# Reshaping a nanobody's interface with LolB

The target is the outer-membrane lipoprotein LolB from Thioalkalivibrio. The site combines β-strands, a short helical stretch and neighbouring loops, and the binder is a 112-residue nanobody.

Target sequence: MRSMVTVMRGARRAALVLTVLTLAACAARPPAPVVEDAPDAFEAHRALVQRLDPWSLTGRLALDADGQQWHTNVRWRQSGEAFDIRLFGPFGRDAGHVQGDEHGAMLRSSDGERFAADDVDRLVADVLGWRLPVSGMRYWVTGLPAPGTPYRPQYDDAGRLARLEQSGWTVEFQRYRNSPAPALPDRLDLTYDDIRLRVLVDQWNVTP

Starting nanobody: EVQLVESGGGLVQAGGSLRLSCVASGITFSRFYMAWYRQPPGNERDWVATIFFWQNNYADSVKGRFTVSRDNAKNTLYLQMNSLEPEDTATYYCWDRARDIWGQGTLVTVSS

Predicted complex (target, then binder):
């Protein structure tokens, strides 16, 4: 009868040790890496893309949030820090306009109301209630990380971004248009929490 | 204090129309995300319509009959309700997503 009591005490102590060990193992989380070692192919690609100025695109946006979907056509012109983003509803009717530069941004609604702020991301957050990453998107749509903030990249076989985590967003570069060079994304999926934004580029206009 | 106040509810016969208003006080309307919800008697609150910057959305049960709009000068959100059905009977609430605030509601009763 003494051996059963000893086994019971041993089993309780072993269970406590296992519990402690499993809790310690679950606490480990690696930090988000700052990537300094991009492939040579990516660095060559980045150098070509960074020289594209001005550029413009036409395409479509689809936003999923709060159990709802929104979609619109877009025309985006970028020249240095200056940007002009126009949104269009059915039959080409104006649905909104966001423009700005390094000094600030202005948003005009389809009913003519105007809103302004020093920073486009704050302007969009104040107007729409979501922190949409317009300032980061100017880089992401070209297949580049935004400068000045940490990011976690994954590269495809050609050394281009396939996936990027930056500023709390996950960007999936679902497809590239390879001709003419340099290759530029033409389908991106962006996610943050329960917000999903898909960018479909119908046409790039890049002038050497 | 920020408040949302709904009005325009009442009794209407099936096939009739009503326009609900939601007036915001204490702030200027600066958001393009507001919504209408409704709570039928003895039921949970259901989404009805959303006004958004470039596209308004509607629940399937109200598409083609209800229209959401806004007048920023009057700080007012509207819900135009046409071809009303007895199933539209509910207390209607407006919601400001950015601040997560609700109005007190306005009762709509649709008789057959």
């Amino acid at each position: 009868m003494r051996s059963m009591v000893t086994v019971m005490r041993g089993a309780r102590r072993a269970a406590l040790v296992l519990t402690v060990l499993t809790l310690a193992a679950c606490a480990a989380r690696p930090p988000a890496p700052v990537v300094e070692d991009a492939p040579d192919a990516f660095e060559a690609h980045r150098a070509l893309v960074q020289r594209l100025d001005p550029w413009s695109l036409t395409g479509r946006l689809a936003l999923d949030a709060d159990g709802q979907q929104w979609h619109t056509n877009v025309r985006w012109r970028q020249s240095g820090e200056a940007f002009d983003i126009r949104l269009f509803g059915p039959f080409g009717r104006d649905a909104g306009h966001v423009q700005g530069d390094e000094h600030g941004a202005m948003l005009r609604s389809s009913d003519g109301e105007r809103f302004a702020a020093d920073d486009v991301d704050r302007l969009v957050a104040d107007v729409l209630g979501w922190r949409l990453p317009v300032s980061g998107m100017r880089y992401w749509v070209t297949g580049l990380p935004a400068p000045g903030t940490p990011y976690r990249p994954q590269y495809d076989d050609a050394g281009r971004l396939a996936r990027l985590e930056q500023s709390g967003w996950t960007v999936e570069f679902q497809r590239y248009r390879n001709s003419p060079a340099p290759a530029l994304p033409d389908r991106l999926d962006l996610t943050y929490d329960d917000i999903r934004l898909r960018v479909l580029v119908d046409q790039w206009n890049v002038t050497p | 204090e920020v408040q949302l106040v709904e009005s325009g509810g009442g009794l209407v016969q099936a096939g009739g129309s009503l326009r609900l208003s939601c007036v915001a006080s204490g702030i200027t309307f600066s958001r393009f995300y507001m919504a209408w919800y409704r709570q039928p008697p003895g039921n949970e609150r259901d989404w009805v319509a959303t006004i958004f910057f470039w596209q308004n959305n509607y629940a399937d049960s109200v598409k083609g009959r209800f229209t959401v709009s806004r007048d920023n000068a009057k700080n007012t959100l509207y819900l135009q309700m046409n071809s009303l059905e007895p199933e539209d009977t509910a207390t209607y609430y407006c919601w400001d997503r950015a601040r997560d605030i609700w109005g007190q509601g306005t009762l709509v009763t649709v008789s057959s």

Residues are numbered sequentially along each chain, not by an antibody scheme, and all substitutions are in the binder. Every structure and effect on binding here is computed, not measured.

## Phenylalanine 53 to glutamine

Q: True or false: changing phenylalanine 53 to glutamine gives weaker predicted binding than the starting design has.

A: True, predicted binding is weaker. In CDR2, Phe53 rests against the target's Leu87, Gly96, Leu107, Arg108, Ser109 and Leu128. Glutamine instead hydrogen-bonds to target Ser110, which probably cannot compensate for uncovering a leucine-rich patch.

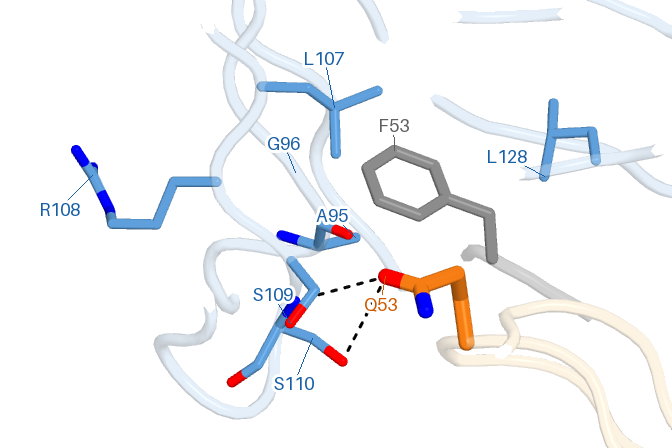
Phenylalanine 53 (gray) to glutamine (orange), with target residues including Leu107, Ser110 and Leu128 in blue. Only one of the repeated predictions is pictured each time, with dashes for its possible hydrogen bonds; the text follows the consensus of the predictions, so the two can differ.

## Tryptophan 54 to tyrosine

Q: Does changing tryptophan 54 to tyrosine make the binder stick better?

A: No, it makes predicted binding worse. Trp54 of CDR2 lies against target Trp70, His71, Thr72 and Leu87 and hydrogen-bonds to the His71 backbone. Tyrosine meets only target Ala95, in a shifted pose. The larger indole appears to seat the loop better.

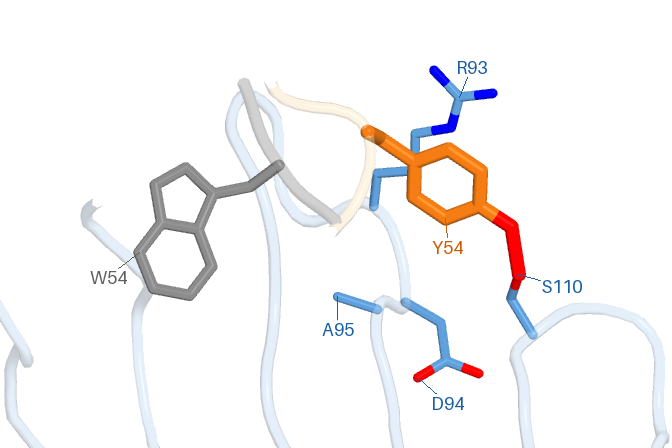
Tryptophan 54 to tyrosine near target Arg93, Asp94 and Ala95, with the old binder laid onto the new pose.

## Serine 30 to alanine

Q: Would serine 30 to alanine be worth keeping for binding purposes?

A: Not especially; predicted binding barely changes, and serine stays. Ser30 of CDR1 only grazes target Phe115, Asp126 and Val127. Alanine settles against Phe115, apparently too small a gain to matter.

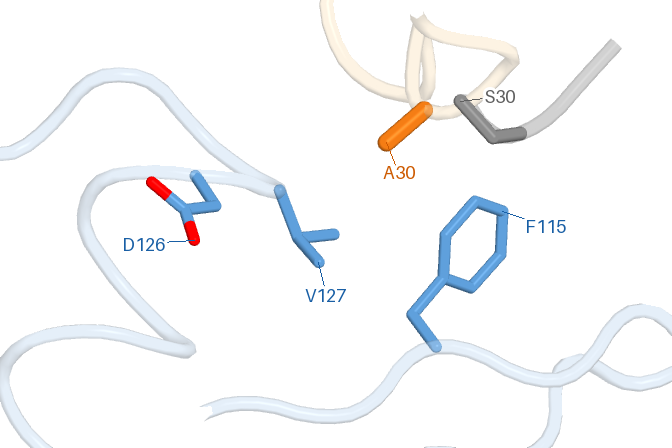
Serine 30 to alanine beside target Phe115, Asp126 and Val127.

## Arginine 97 to lysine

Q: What is the binding outcome of arginine 97 to lysine?

A: A predicted improvement, making this the best design so far. Arg97 of CDR3 forms a salt bridge with target Asp66 and a hydrogen bond to the Gly129 backbone. Lysine keeps the bridge, loses that hydrogen bond and leans on target Trp130, while binder Phe32 gains contact with target Leu107. The slimmer cation may fit more comfortably here.

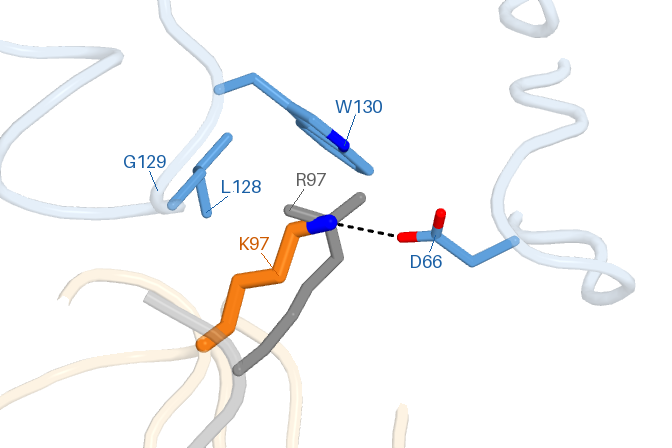
Arginine 97 to lysine with target Asp66, Gly129 and Trp130.

## Alanine 98 to methionine

Q: Characterise the binding outcome of alanine 98 to methionine.

A: Predicted binding is essentially unchanged, so alanine stays. Ala98 of CDR3 skims target Ala125, Asp126 and Gly129. Methionine reaches Asp126, but a carboxylate probably offers little to a nonpolar side chain.

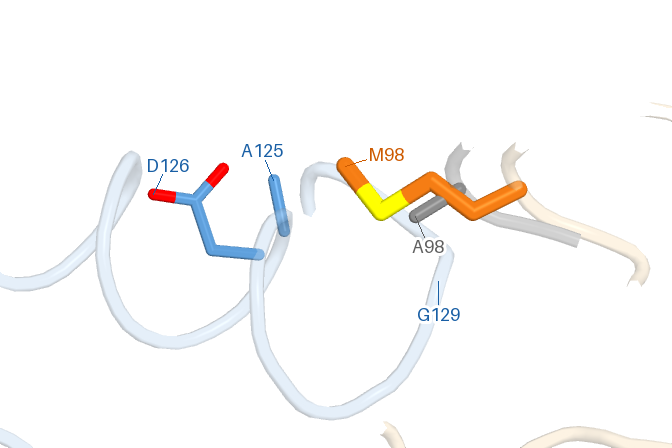
Alanine 98 to methionine near target Ala125, Asp126 and Gly129.

## Phenylalanine 32 to tryptophan

Q: True or false: with phenylalanine 32 to tryptophan, the nanobody is predicted to bind less tightly than the best design so far.

A: False; predicted binding is roughly equal, and the substitution is not kept. Phe32 of CDR1 contacts target Leu107, Ser109, Phe115 and Val127. Tryptophan loses Leu107 but reaches target Asp111 and hydrogen-bonds to Glu113. The gains and losses may cancel.

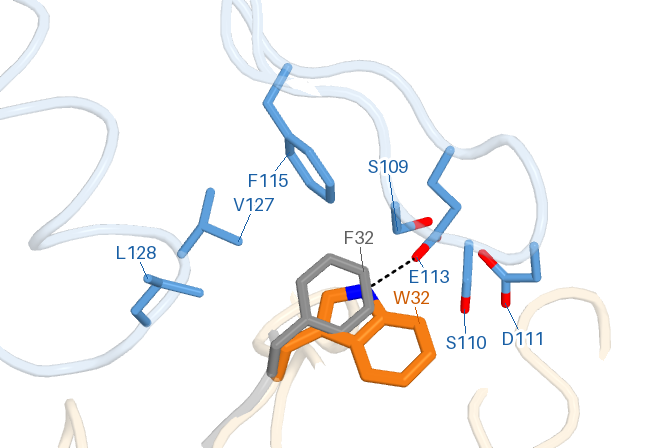
Phenylalanine 32 to tryptophan among target Asp111, Glu113, Phe115 and Val127.

## Phenylalanine 53 to leucine

Q: Does changing phenylalanine 53 to leucine help the binder hold the target?

A: No, it makes predicted binding far worse. The ring covers target Leu87, Gly96, Leu107 and Ser109, whereas leucine merely brushes Ala95. Binder Tyr33 also loses its hold on target Asp66. Hydrophobicity alone seems insufficient without the ring's reach and flat face.

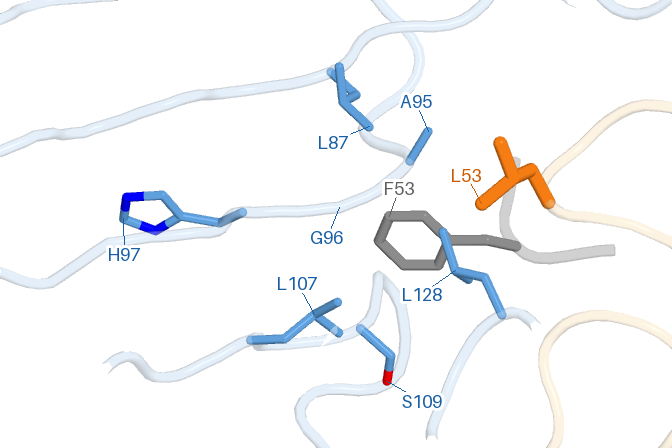
Phenylalanine 53 to leucine with target Leu87, Ala95, Gly96 and Leu107.

## Lysine 97 to leucine

Q: If lysine 97 to leucine were adopted, would it be worth keeping?

A: No, predicted binding declines sharply. Lysine pairs with target Asp66 and touches Trp130. Leucine cannot form a salt bridge, a plausible cause, but this design cannot be placed reliably on the target, so its contacts are unknown.

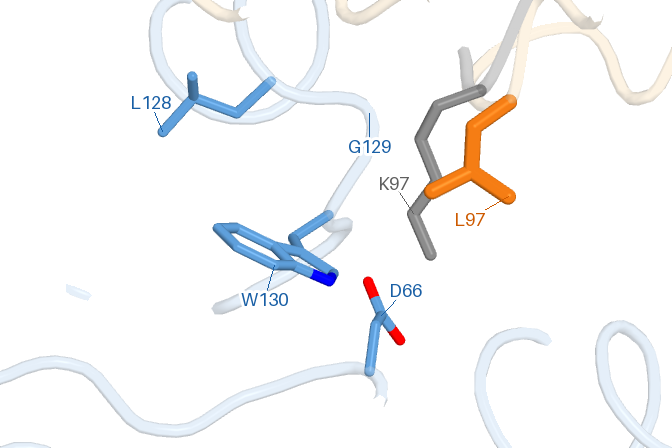
Lysine 97 to leucine near target Asp66 and Trp130, with the variant laid onto the earlier design's pose.

## Glutamine 55 to histidine

Q: What is the binding outcome of glutamine 55 to histidine?

A: A large predicted reduction. Gln55 of CDR2 hydrogen-bonds to the backbone of target Gln69 and His71, while lying against Trp70 and bonding to it through its own backbone. The histidine design has no dependable pose. A rigid ring may be unable to reproduce the flexible amide's geometry.

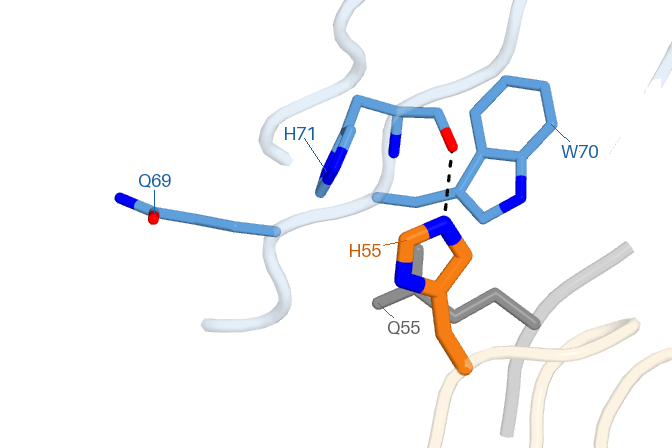
Glutamine 55 to histidine beside target Gln69, Trp70 and His71.

## Glutamine 55 to aspartate

Q: Characterise the binding outcome of glutamine 55 to aspartate.

A: Predicted binding is severely impaired, and the pose is uncertain. Aspartate is shorter and its charged side chain cannot donate hydrogen bonds, so it probably cannot replace glutamine's links to the target backbone.

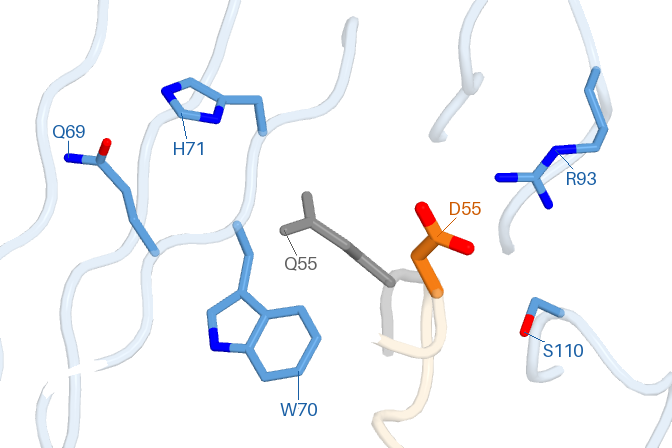
Glutamine 55 to aspartate with target Gln69, Trp70, His71 and Arg93.

## Asparagine 57 to glycine

Q: Is binding diminished by changing asparagine 57 to glycine?

A: Yes, predicted binding is greatly diminished. Asn57 of CDR2 hydrogen-bonds to target Gln68 and the Gln69 backbone and touches Trp70. Glycine removes the side chain and may loosen the loop, though no reliable pose is available to support either explanation.

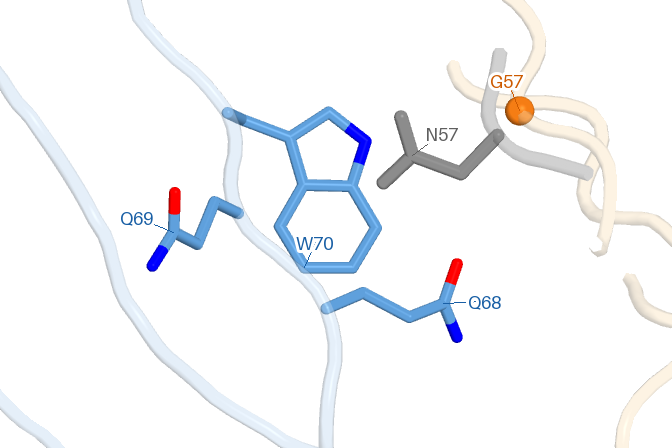
Asparagine 57 to glycine beside target Gln68, Gln69 and Trp70.

## Phenylalanine 32 to leucine

Q: True or false: with phenylalanine 32 to leucine, the nanobody is predicted to bind less tightly than the best design so far.

A: False; it is predicted to bind more tightly, and Leu32 is carried forward with Lys97. Leucine retains target Leu107, Phe115 and Val127 while giving up Ser109. Elsewhere, binder Phe53 leaves target Ser109, and binder Lys97 leaves target Trp130. These losses do not explain the gain, although a smaller side chain may fit this nonpolar patch more easily.

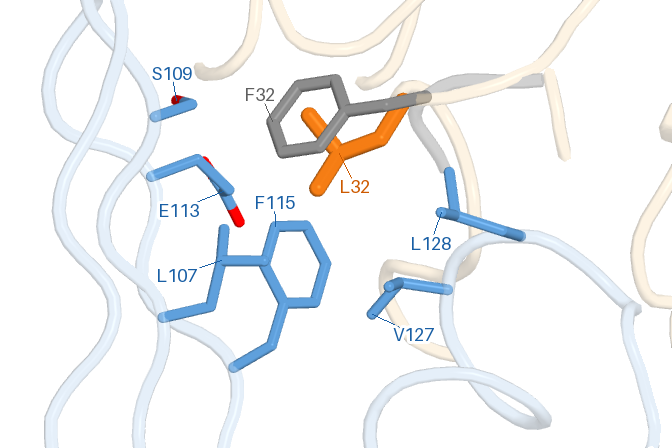
Phenylalanine 32 to leucine among target Leu107, Ser109, Phe115 and Val127.

## Serine 30 to alanine, alongside Leu32

Q: With Leu32 in place, does serine 30 to alanine make the binder stick better?

A: No, predicted binding stays roughly where it was, and serine remains. Alanine keeps serine's contact with target Val127 and adds Phe115. Again, the hydroxyl seems to matter little.

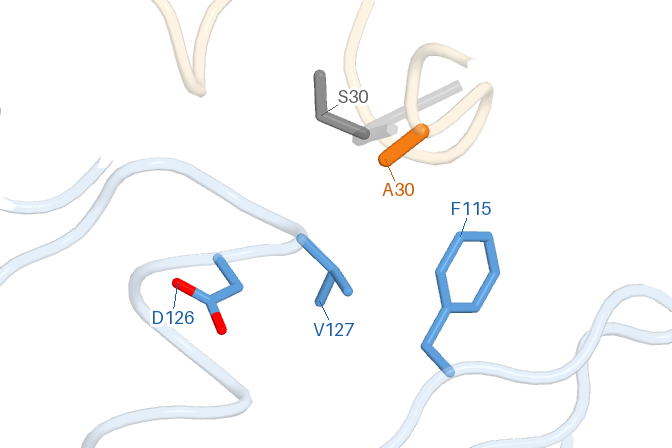
Serine 30 to alanine near target Phe115, Asp126 and Val127.

## Phenylalanine 53 to leucine, alongside Leu32

Q: Would phenylalanine 53 to leucine be worth keeping in the Leu32 design?

A: No, predicted binding declines with it. Phe53 now contacts target Leu87, Gly96, Val98 and Leu107, while leucine reaches Leu107 and Ser109. The penalty is milder than before, but leucine again appears to cover too little of the strand surface.

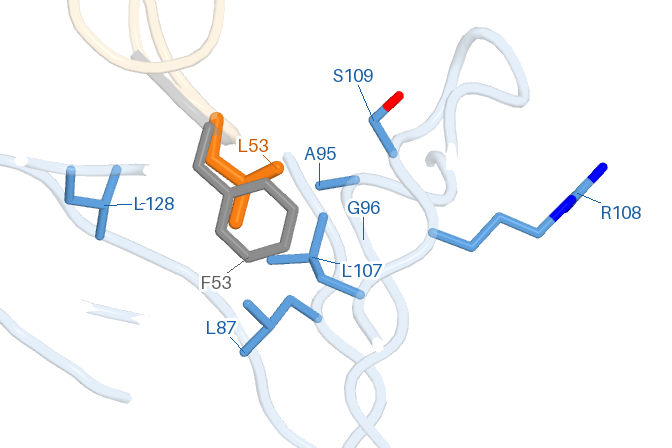
Phenylalanine 53 to leucine with target Leu87, Gly96, Leu107 and Ser109.

## Phenylalanine 52 to valine

Q: What is the binding outcome of phenylalanine 52 to valine?

A: A predicted reduction. Phe52 of CDR2 nestles among target Leu63, Trp70, Leu128 and Trp130. Valine retains only Trp70 and is probably too short to fill this hydrophobic pocket.

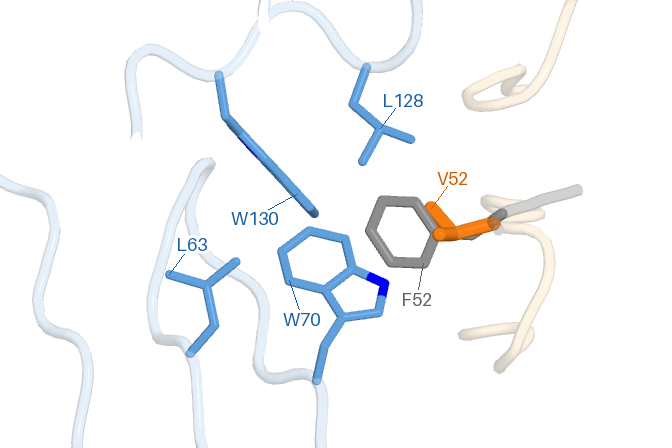
Phenylalanine 52 to valine among target Leu63, Trp70, Leu128 and Trp130.

## Phenylalanine 52 to asparagine

Q: Characterise the binding outcome of phenylalanine 52 to asparagine.

A: Predicted binding is greatly impaired. Asparagine touches and hydrogen-bonds to target Trp70 but abandons Leu63, Leu128 and Trp130. Like valine it is small, and placing a polar amide in nonpolar surroundings may explain the heavier loss.

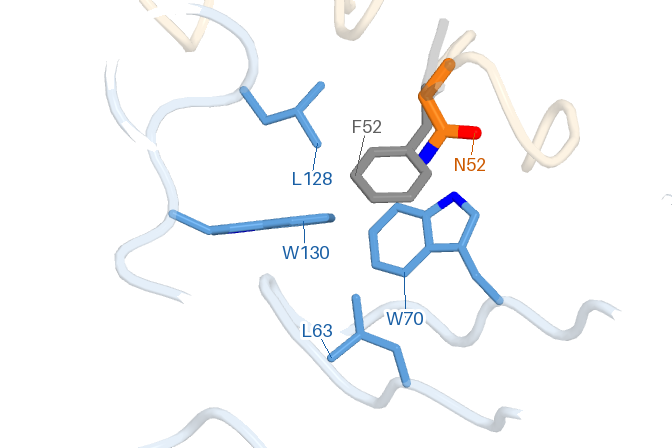
Phenylalanine 52 to asparagine among target Leu63, Trp70, Leu128 and Trp130.

## Glutamine 55 to lysine

Q: Is binding diminished by changing glutamine 55 to lysine?

A: Yes, predicted binding falls steeply. Lysine preserves the bond from its own backbone to target Trp70, but loses the packing there and the bonds to the Gln69 and His71 backbone. Together with histidine and aspartate, it suggests that glutamine's amide, at that length, is what suits this strand.

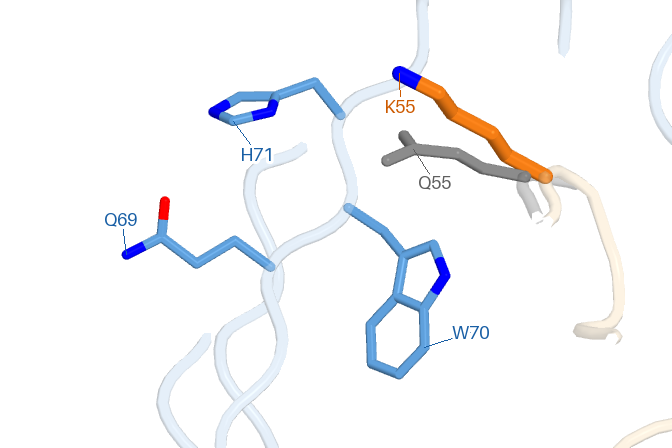
Glutamine 55 to lysine beside target Gln69, Trp70 and His71.

## Arginine 97 to lysine with phenylalanine 32 to leucine

The best design overall carries these two substitutions. It is predicted to bind far better than the starting nanobody, and its interface is modelled with confidence.

Final nanobody: EVQLVESGGGLVQAGGSLRLSCVASGITFSRLYMAWYRQPPGNERDWVATIFFWQNNYADSVKGRFTVSRDNAKNTLYLQMNSLEPEDTATYYCWDKARDIWGQGTLVTVSS

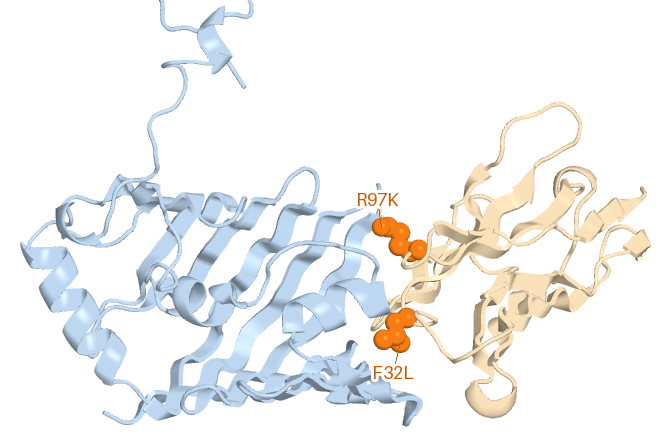
The final complex, with the target pale blue, the binder pale orange and the substituted side chains Leu32 and Lys97 as orange spheres.

## What this target wants from a binder

The predictions favor an interface carried largely by the binder's CDR2. Its aromatic side chains cover mostly hydrophobic surfaces: Phe52 meets target Leu63, Trp70, Leu128 and Trp130; Phe53 covers target Leu87, Gly96, Val98 and Leu107; and Trp54 lies along target Trp70 to Thr72. Beside them, the amides of binder Gln55 and Asn57 hydrogen-bond to the target strand running from Gln68 to His71.

Outside CDR2, the predictions favor leucine over larger rings at binder position 32, facing target Leu107, Phe115 and Val127. At position 97 they favor a positive charge near target Asp66, with lysine the best of those tried, although it is not among the main contacts in the final model. Alanine at 30 and methionine at 98 make little predicted difference.

The predictions argue against shrinking the CDR2 aromatics, trading their packing for polar contacts, replacing the amides at 55 and 57, or putting a nonpolar side chain such as leucine at 97.